Mutations in a minibinder against a Caenorhabditis remanei F-box associated domain-containing protein

The target is an F-box associated domain-containing protein from Caenorhabditis remanei.

Target sequence: MSQFFVQNLDYIVITNAALLTLDDLLLMNVSEIQIDKTRMIEKDFNRFLKHWIAGSNPRLKYLWIGGRGTDDDREECERKLLNEIDHRKIPDEEKRTCVRHMGSYAEHMESVLGGFYIRRKDGTEAIVLSKNHFFHLILQELVNV

Starting binder sequence: RPSPEAFLAYLVYRIFKFKEDNGGKDITAKEFQALYSKHMKEASSKFSDEDKAYIQQQADAYLKSLEEEEARAAQ

Folding the sequences together gives this model.
Amino acid sequence: MSQFFVQNLDYIVITNAALLTLDDLLLMNVSEIQIDKTRMIEKDFNRFLKHWIAGSNPRLKYLWIGGRGTDDDREECERKLLNEIDHRKIPDEEKRTCVRHMGSYAEHMESVLGGFYIRRKDGTEAIVLSKNHFFHLILQELVNV
Amino acid sequence: RPSPEAFLAYLVYRIFKFKEDNGGKDITAKEFQALYSKHMKEASSKFSDEDKAYIQQQADAYLKSLEEEEARAAQ
């Protein structure tokens, strides 16, 4: 089973997260999380978002999850992901720039298109994106104009 | 003054980006070799020989695991 696993105080990166549970994810107190090949589904990520809104993962700035969803319908995935979560849709054509800091090695600017604003109970905003078999949670502080 | 762990995390970021840009397709061993060579060439002057050896060891282990999975899939 192929695996890159990189961890320090600021980030966790796992290329094969088949054994990772929702509880494990909720305990990751770091700023950036990148995981792929997880067995978690949209329902699990919906539960994660509800916990995040309620105050979990207080250092988290960026979450990037590769999925193995059996349903590639974007609208269906978004509906499952945001079920019972207050959100505001960002027009699909609206483009913003996200600044990524991967372990302070290099700063990268990425284009972010569309998504949904959600709000943590303390007022912190984030963008939720589900596209191309990946789920993203991006805190607004990383988004520049 | 970047740490070797920070470069490895960046390398995995590039692996994820490659997969995202290619419709979710997993990176092959050959594609990883090309990706690693490009980014390590660019980063080489930033690391001590000890750090480069550590980075190379981690990349070789990942490459070997990709090759093993590809060999099994071909049977």
């Amino acid at each position: 089973m192929s695996q890159f696993f990189v961890q320090n105080l600021d980030y966790i990166v796992i290329t094969n997260a088949a054994l990772l549970t929702l509880d494990d994810l909720l305990l990751m107190n770091v700023s950036e999380i990148q995981i792929d090949k997880t067995r978690m589904i949209e329902k699990d990520f919906n539960r994660f978002l509800k916990h995040w809104i309620a105050g979990s993962n207080p250092r988290l700035k960026y979450l990037w999850i590769g999925g193995r969803g059996t349903d590639d319908d974007r609208e269906e995935c978004e509906r499952k992901l945001l079920n019972e979560i207050d959100h505001r849709k960002i027009p699909d054509e609206e483009k913003r720039t996200c600044v990524r800091h991967m372990g302070s090695y290099a700063e990268h600017m990425e284009s972010v298109l569309g998504g949904f604003y959600i709000r943590r109970k303390d007022g912190t905003e984030a963008i939720v994106l589900s596209k191309n078999h990946f789920f993203h949670l991006i805190l607004q502080e990383l988004v520049n104009v | 003054r970047p740490s070797p762990e920070a470069f490895l995390a960046y390398l995995v970021y590039r692996i994820f980006k490659f997969k995202e840009d290619n419709g979710g397709k997993d990176i092959t061993a050959k594609e990883f070799q090309a990706l690693y060579s490009k980014h390590m060439k660019e980063a080489s002057s930033k690391f001590s020989d000890e750090d480069k050896a550590y980075i190379q060891q981690q990349a070789d282990a990942y490459l070997k695991s990709l090759e093993e999975e590809e060999a099994r899939a071909a049977q």

All structures and binding effects described here are computed rather than measured.

Design 1 introduces F7Q, F32L and Y62E into the starting binder, the initial parent, and its affinity is estimated to be close to the parent's. Position 7 loses steady contact with target Y105, and position 32 with target F4. E62, in helix 3, stays against F4 and hydrogen-bonds to target S2 and T15, which may offset the lost aromatic packing. The parent is retained.

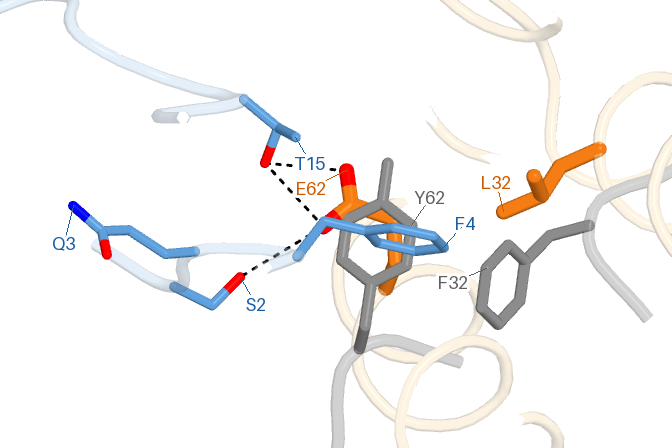
Y62E and F32L near target S2, Q3, F4 and T15, with old side chains in gray, new ones in orange and target residues in blue. Dashes in these pictures mark polar contacts in a single prediction; the text goes by what most predictions agree on, which may be fewer bonds.

Design 2, with F16E and F47I, is predicted to bind far less tightly than the parent. No reliable complex emerges. In the parent, F16 of helix 1 lies against target T15, Q34, I35, D36, W64 and F134, while loop residue F47 meets target Y105. A carboxylate among nonpolar groups and beside D36 is plausibly costly, although F47I may also contribute.

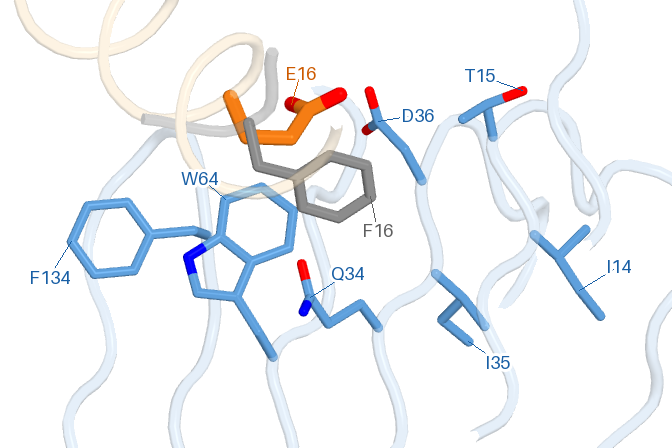
F16E among target T15, Q34, I35, D36, W64 and F134.

In design 3, applying F7N and L11R to the same parent is expected to strongly disfavor binding. The binder cannot be placed with confidence. The original helix 1 residues F7 and L11 touch target Y105 and F4, respectively, and polar replacements may suit these rings poorly. Since design 1 tolerates a polar residue at position 7, L11R is the likelier cause.

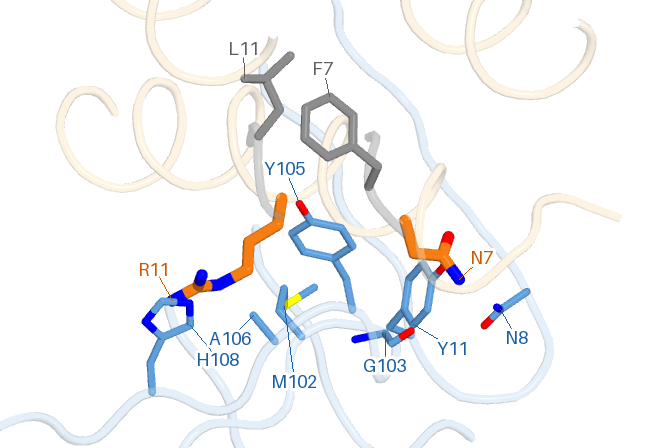
L11R and F7N, laid onto the parent's pose, with target Y11, M102, Y105 and H108.

For design 4, carrying V12M, E20N and G24Y, the computed result is a large loss. Its binding mode is uncertain. Parent V12 fits against target F4, V13 and T15, where a longer methionine might be crowded. E20 rests on target F134 and hydrogen-bonds to H136, which the shorter asparagine may not reach. Loop residue G24 only grazes target H133, but tyrosine could restrict the backbone there.

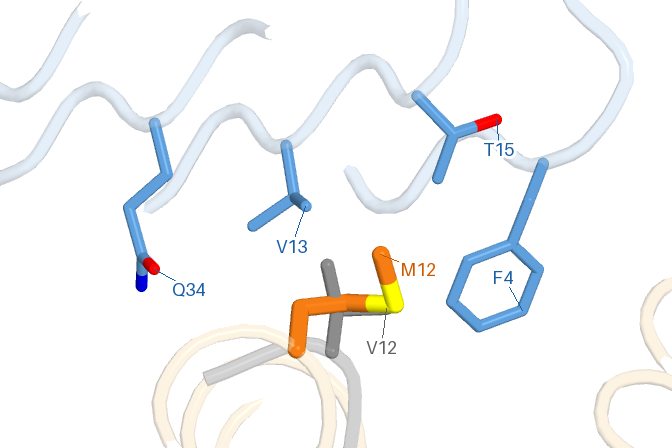
V12M beside target F4, V13, T15 and Q34.

Design 5 combines Y13I, F16L and K19V, and its estimated affinity is far below the parent's. Again no dependable pose is found. Parent Y13 contacts target W64, M102 and H108 and hydrogen-bonds to E110, while K19 forms a salt bridge with target D36. The replacements can make neither polar bond, and leucine offers less surface than F16. The individual effects cannot be separated.

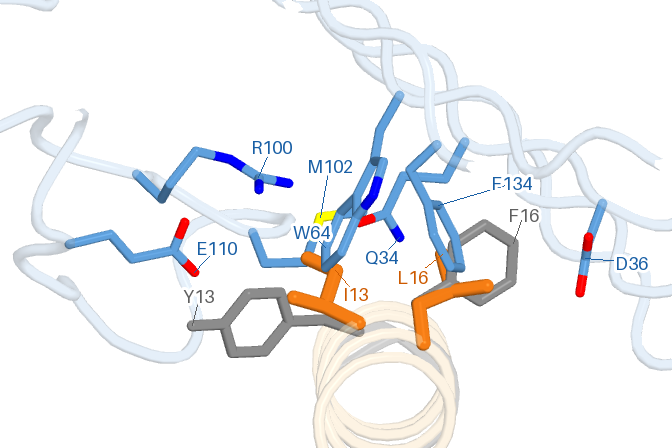
F16L and Y13I, laid onto the parent's pose, with target Q34, D36, W64, M102, E110 and F134.

Design 6, the Y13W and K17E variant, binds less tightly than the parent in the prediction. W13 gives up the tyrosine's hydrogen bond to target E110 and its W64 and H108 contacts, lying instead against target E32, Q34, Y62, R100 and M102. E17 loses the lysine's contact with W64 and only brushes H108. Both mutations thus withdraw from W64, which may explain the decline.

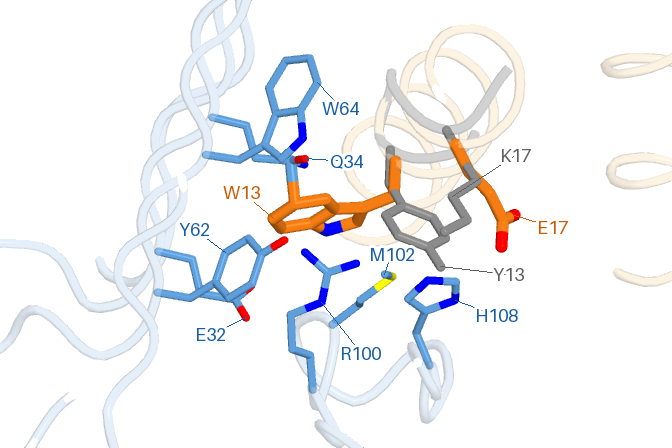
Y13W and K17E with target E32, Q34, Y62, W64, R100, M102 and H108.

Design 7 applies A6V and A59L, which are predicted to disfavor binding. V6 touches target M102 but lacks the alanine's backbone hydrogen bond to target Y11 and its contact with Y105. L59, in helix 3, gains contact with target F4, while binder L11 and I15 lose theirs and Y13 leaves target W64. The added nonpolar bulk appears to displace existing contacts.

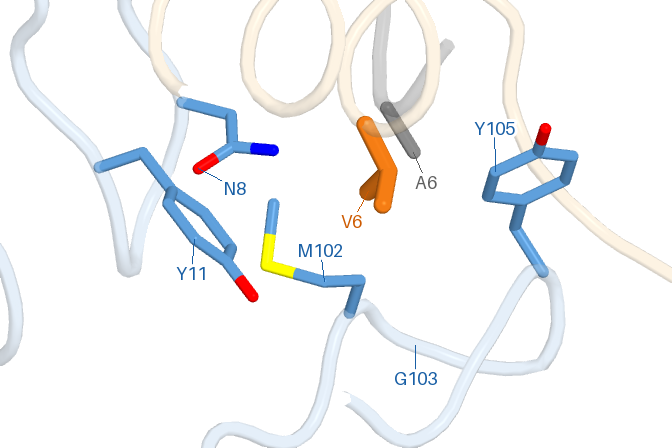
A6V near target N8, Y11, M102, G103 and Y105.

Design 8 carries Q58H and Y62Q in helix 3, and the modelled outcome is a large loss. H58, like the glutamine, hardly reaches target F4. Q62 keeps only a trace of the tyrosine's packing against target S2, Q3 and F4. Binder L8 gains contact with F4 but I15 loses it, and Y13 and K17 leave target W64. Unlike E62 in design 1, Q62 forms no hydrogen bonds that might compensate for the ring.

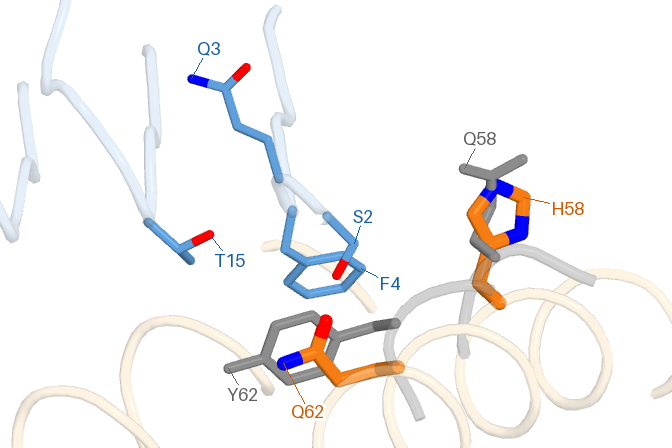
Y62Q and Q58H beside target S2, Q3, F4 and T15.

The affinity of design 9, with L11W, A59I and L66Y, is estimated to be much lower than the parent's. W11 loses the leucine's contact with target F4, and I59 and Y66 do not keep even their predecessors' slight contacts with F4 and S2. Binder I15 also leaves F4, and the salt bridge from binder D26 to target K37 disappears. Larger side chains may crowd out the target's N-terminal segment.

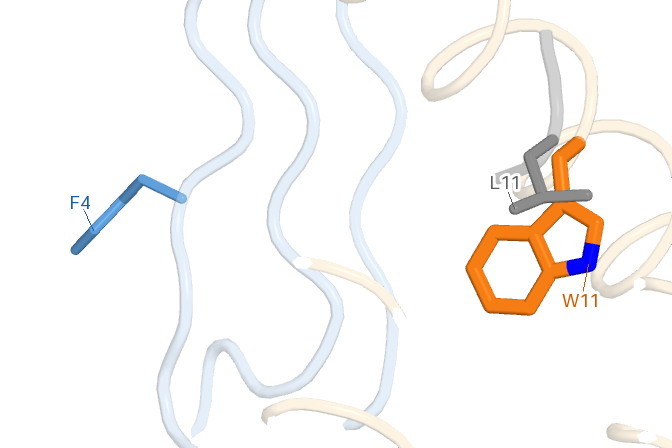
L11W beside target F4.

Design 10, bearing F7A, K46R and A59R, is expected to bind about as tightly as the parent, which is kept. A7 still touches target Y105. R46, in helix 2, lies against Y105 and hydrogen-bonds to its backbone, whereas the lysine scarcely reached it, although binder A43 loses its Y105 contact. R59 remains marginal to target F4. Gains and losses around Y105 may cancel.

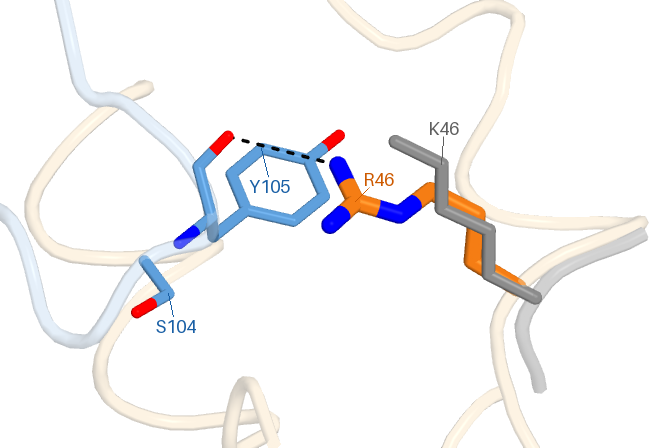
K46R beside target S104 and Y105.

In design 11, E5D, Y10H and F16M together are computed to be binding-neutral and are not carried forward. D5 loses the backbone hydrogen bond to target Y11, while H10 keeps the Y105 contact and adds a hydrogen bond to target H108. M16 preserves the phenylalanine's contacts except that with target T15, suggesting that a flexible nonpolar chain can fill this site.

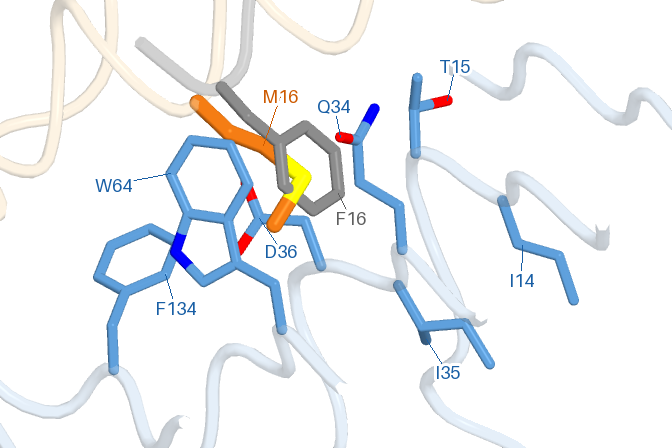
F16M among target T15, Q34, I35, D36, W64 and F134.

Design 12 introduces S3E, E20K and F32A, and the prediction is a large loss. No trustworthy pose is obtained. Parent S3 is peripheral, just reaching target Y11. E20K reverses the charge of the residue that hydrogen-bonds to target H136, near target K131. F32A removes a ring that contacts target F4 and may also support the binder's fold. Either of these two mutations could account for the result.

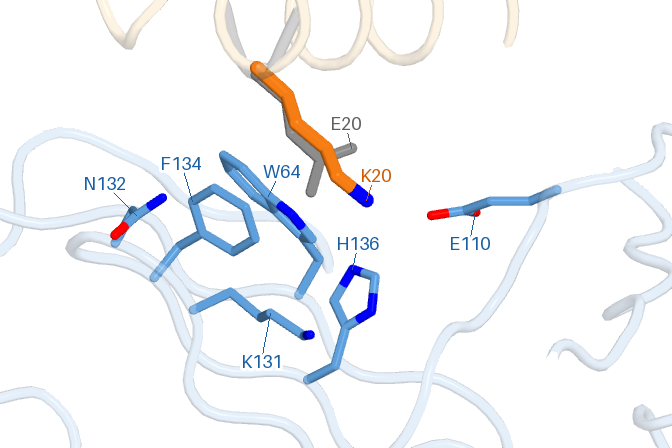
E20K near target W64, E110, K131, N132, F134 and H136.

Design 13, with A6D and F16M, has a higher estimated affinity than the parent. D6 keeps the backbone hydrogen bond to target Y11, adds hydrogen bonds to Y11 and the S104 backbone, and contacts M102 and G103 in place of Y105. M16 sits as in design 11. Binder E20 gains contacts with target K131 and N132, and D21 forms a salt bridge with K131. A short carboxylate seems well suited to the polar groups around position 6, but neither mutation is tested alone. This design becomes the parent.

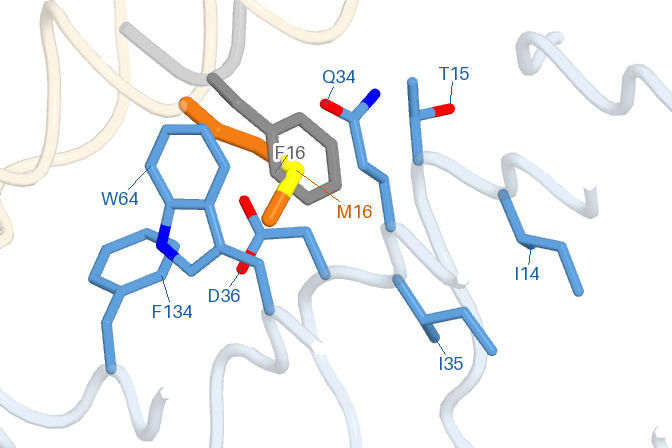
F16M with target T15, Q34, I35, D36, W64 and F134.

Design 14 adds E5D and K19E and is predicted to bind about as tightly as the new parent. D5 keeps contact with target V6 but loses the backbone hydrogen bond to Y11. E19 still lies against target F134, but a like-charge approach replaces the lysine's salt bridge with D36. That bridge therefore appears to contribute little. The parent is unchanged.

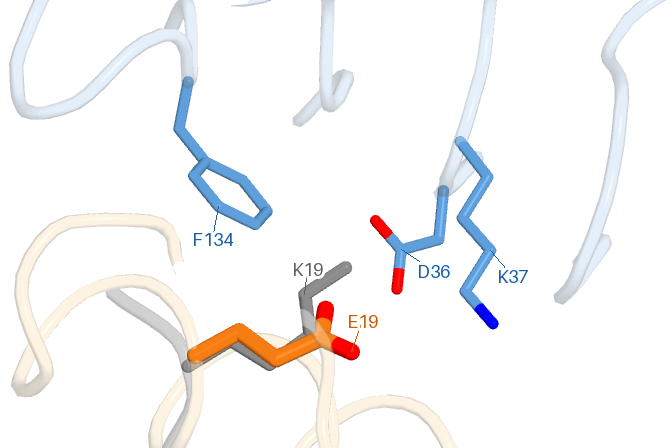
K19E near target D36, K37 and F134.

In design 15, applying E5D, K19E and S65G to the parent is expected to favor binding. D5 and E19 behave as in design 14, and G65, in helix 3, retains little of the serine's contact with target S2. The two designs differ only by S65G, which points to that mutation in this background, although the contacts do not explain the benefit. Design 15 becomes the parent.

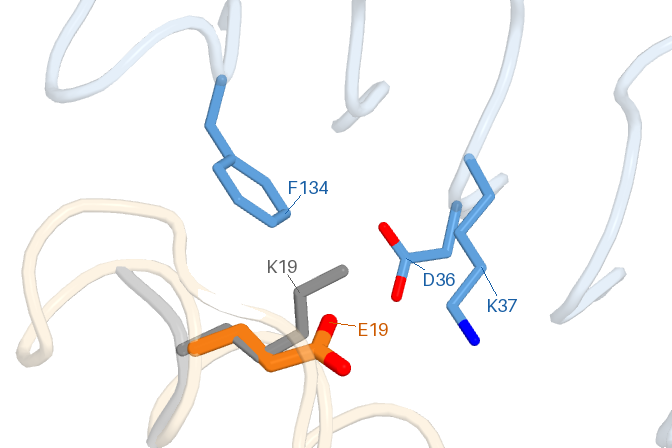
K19E beside target D36, K37 and F134.

For design 16, carrying A9I and Y62L, the computed effect is neutral. I9 extends the alanine's contact with target Y11 to V6, V13 and M102 but loses a backbone hydrogen bond to Q34. L62 keeps target T15 and relinquishes S2, Q3 and F4. Binder E69 gains polar bonds to target N16 and K37, while D6 loses its hydrogen bond to Y11. These exchanges may balance, and the parent stands.

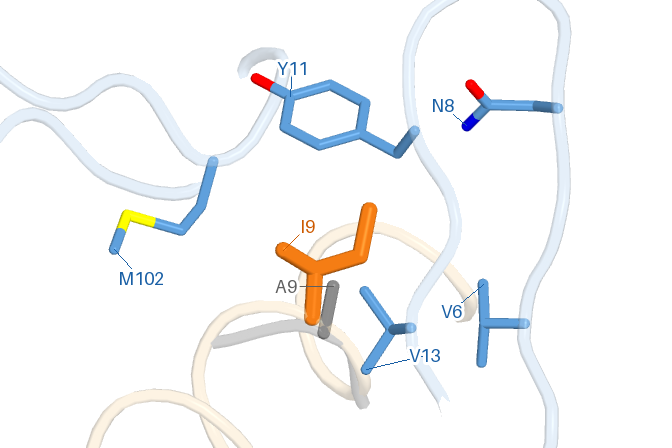
A9I among target V6, N8, Y11, V13 and M102.

Design 17 combines D6E, E19T and E69M, and its affinity is estimated to be far below the parent's. The longer E6 still hydrogen-bonds to target S104 but no longer to Y11. T19 keeps the F134 contact and removes the like charge near target D36. M69 loses the glutamate's contact with target M1, and binder Y62 leaves target T15. These modest changes do not readily explain so large a drop.

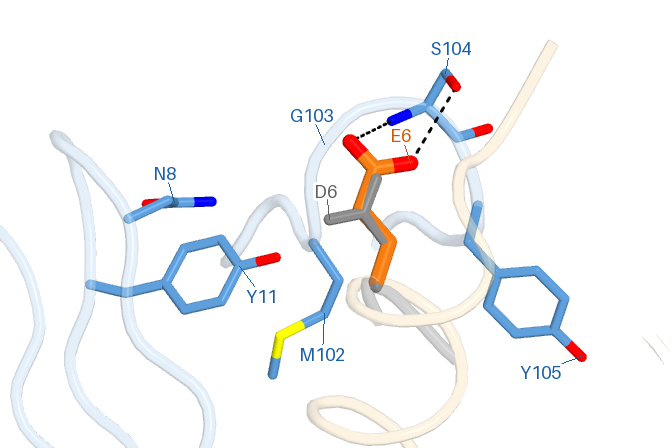
D6E near target N8, Y11, M102, G103, S104 and Y105.

The best design overall is design 15, which carries E5D, A6D, F16M, K19E and S65G. It has a confidently modelled interface and is predicted to bind much more tightly than the starting binder.

Final binder sequence: RPSPDDFLAYLVYRIMKFEEDNGGKDITAKEFQALYSKHMKEASSKFSDEDKAYIQQQADAYLKGLEEEEARAAQ

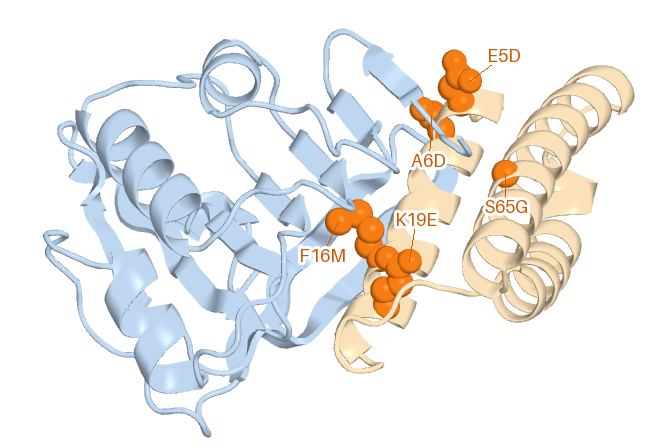
The final complex, with the target in pale blue, the binder in pale orange and side chains that differ from the start as orange spheres.

For this target, the predictions favor an interface carried by helix 1, though every inference comes from combined mutations. Position 16 suits phenylalanine or methionine against target I35, W64 and F134. Position 13 suits tyrosine, which contacts target W64 and M102 and hydrogen-bonds to E110. Short, acidic D6 engages target Y11 and S104, while E20 and D21 face target H136 and K131. Target F4 is best surrounded by medium-sized nonpolar residues at binder positions 11, 12 and 15, supported by F32 and Y62. Glycine is favored at position 65, and positions 5, 7 and 19 tolerate some variation.

The predictions argue against a charge at position 11 or 16, against replacing Y13 or E20, and against extra nonpolar bulk around target F4.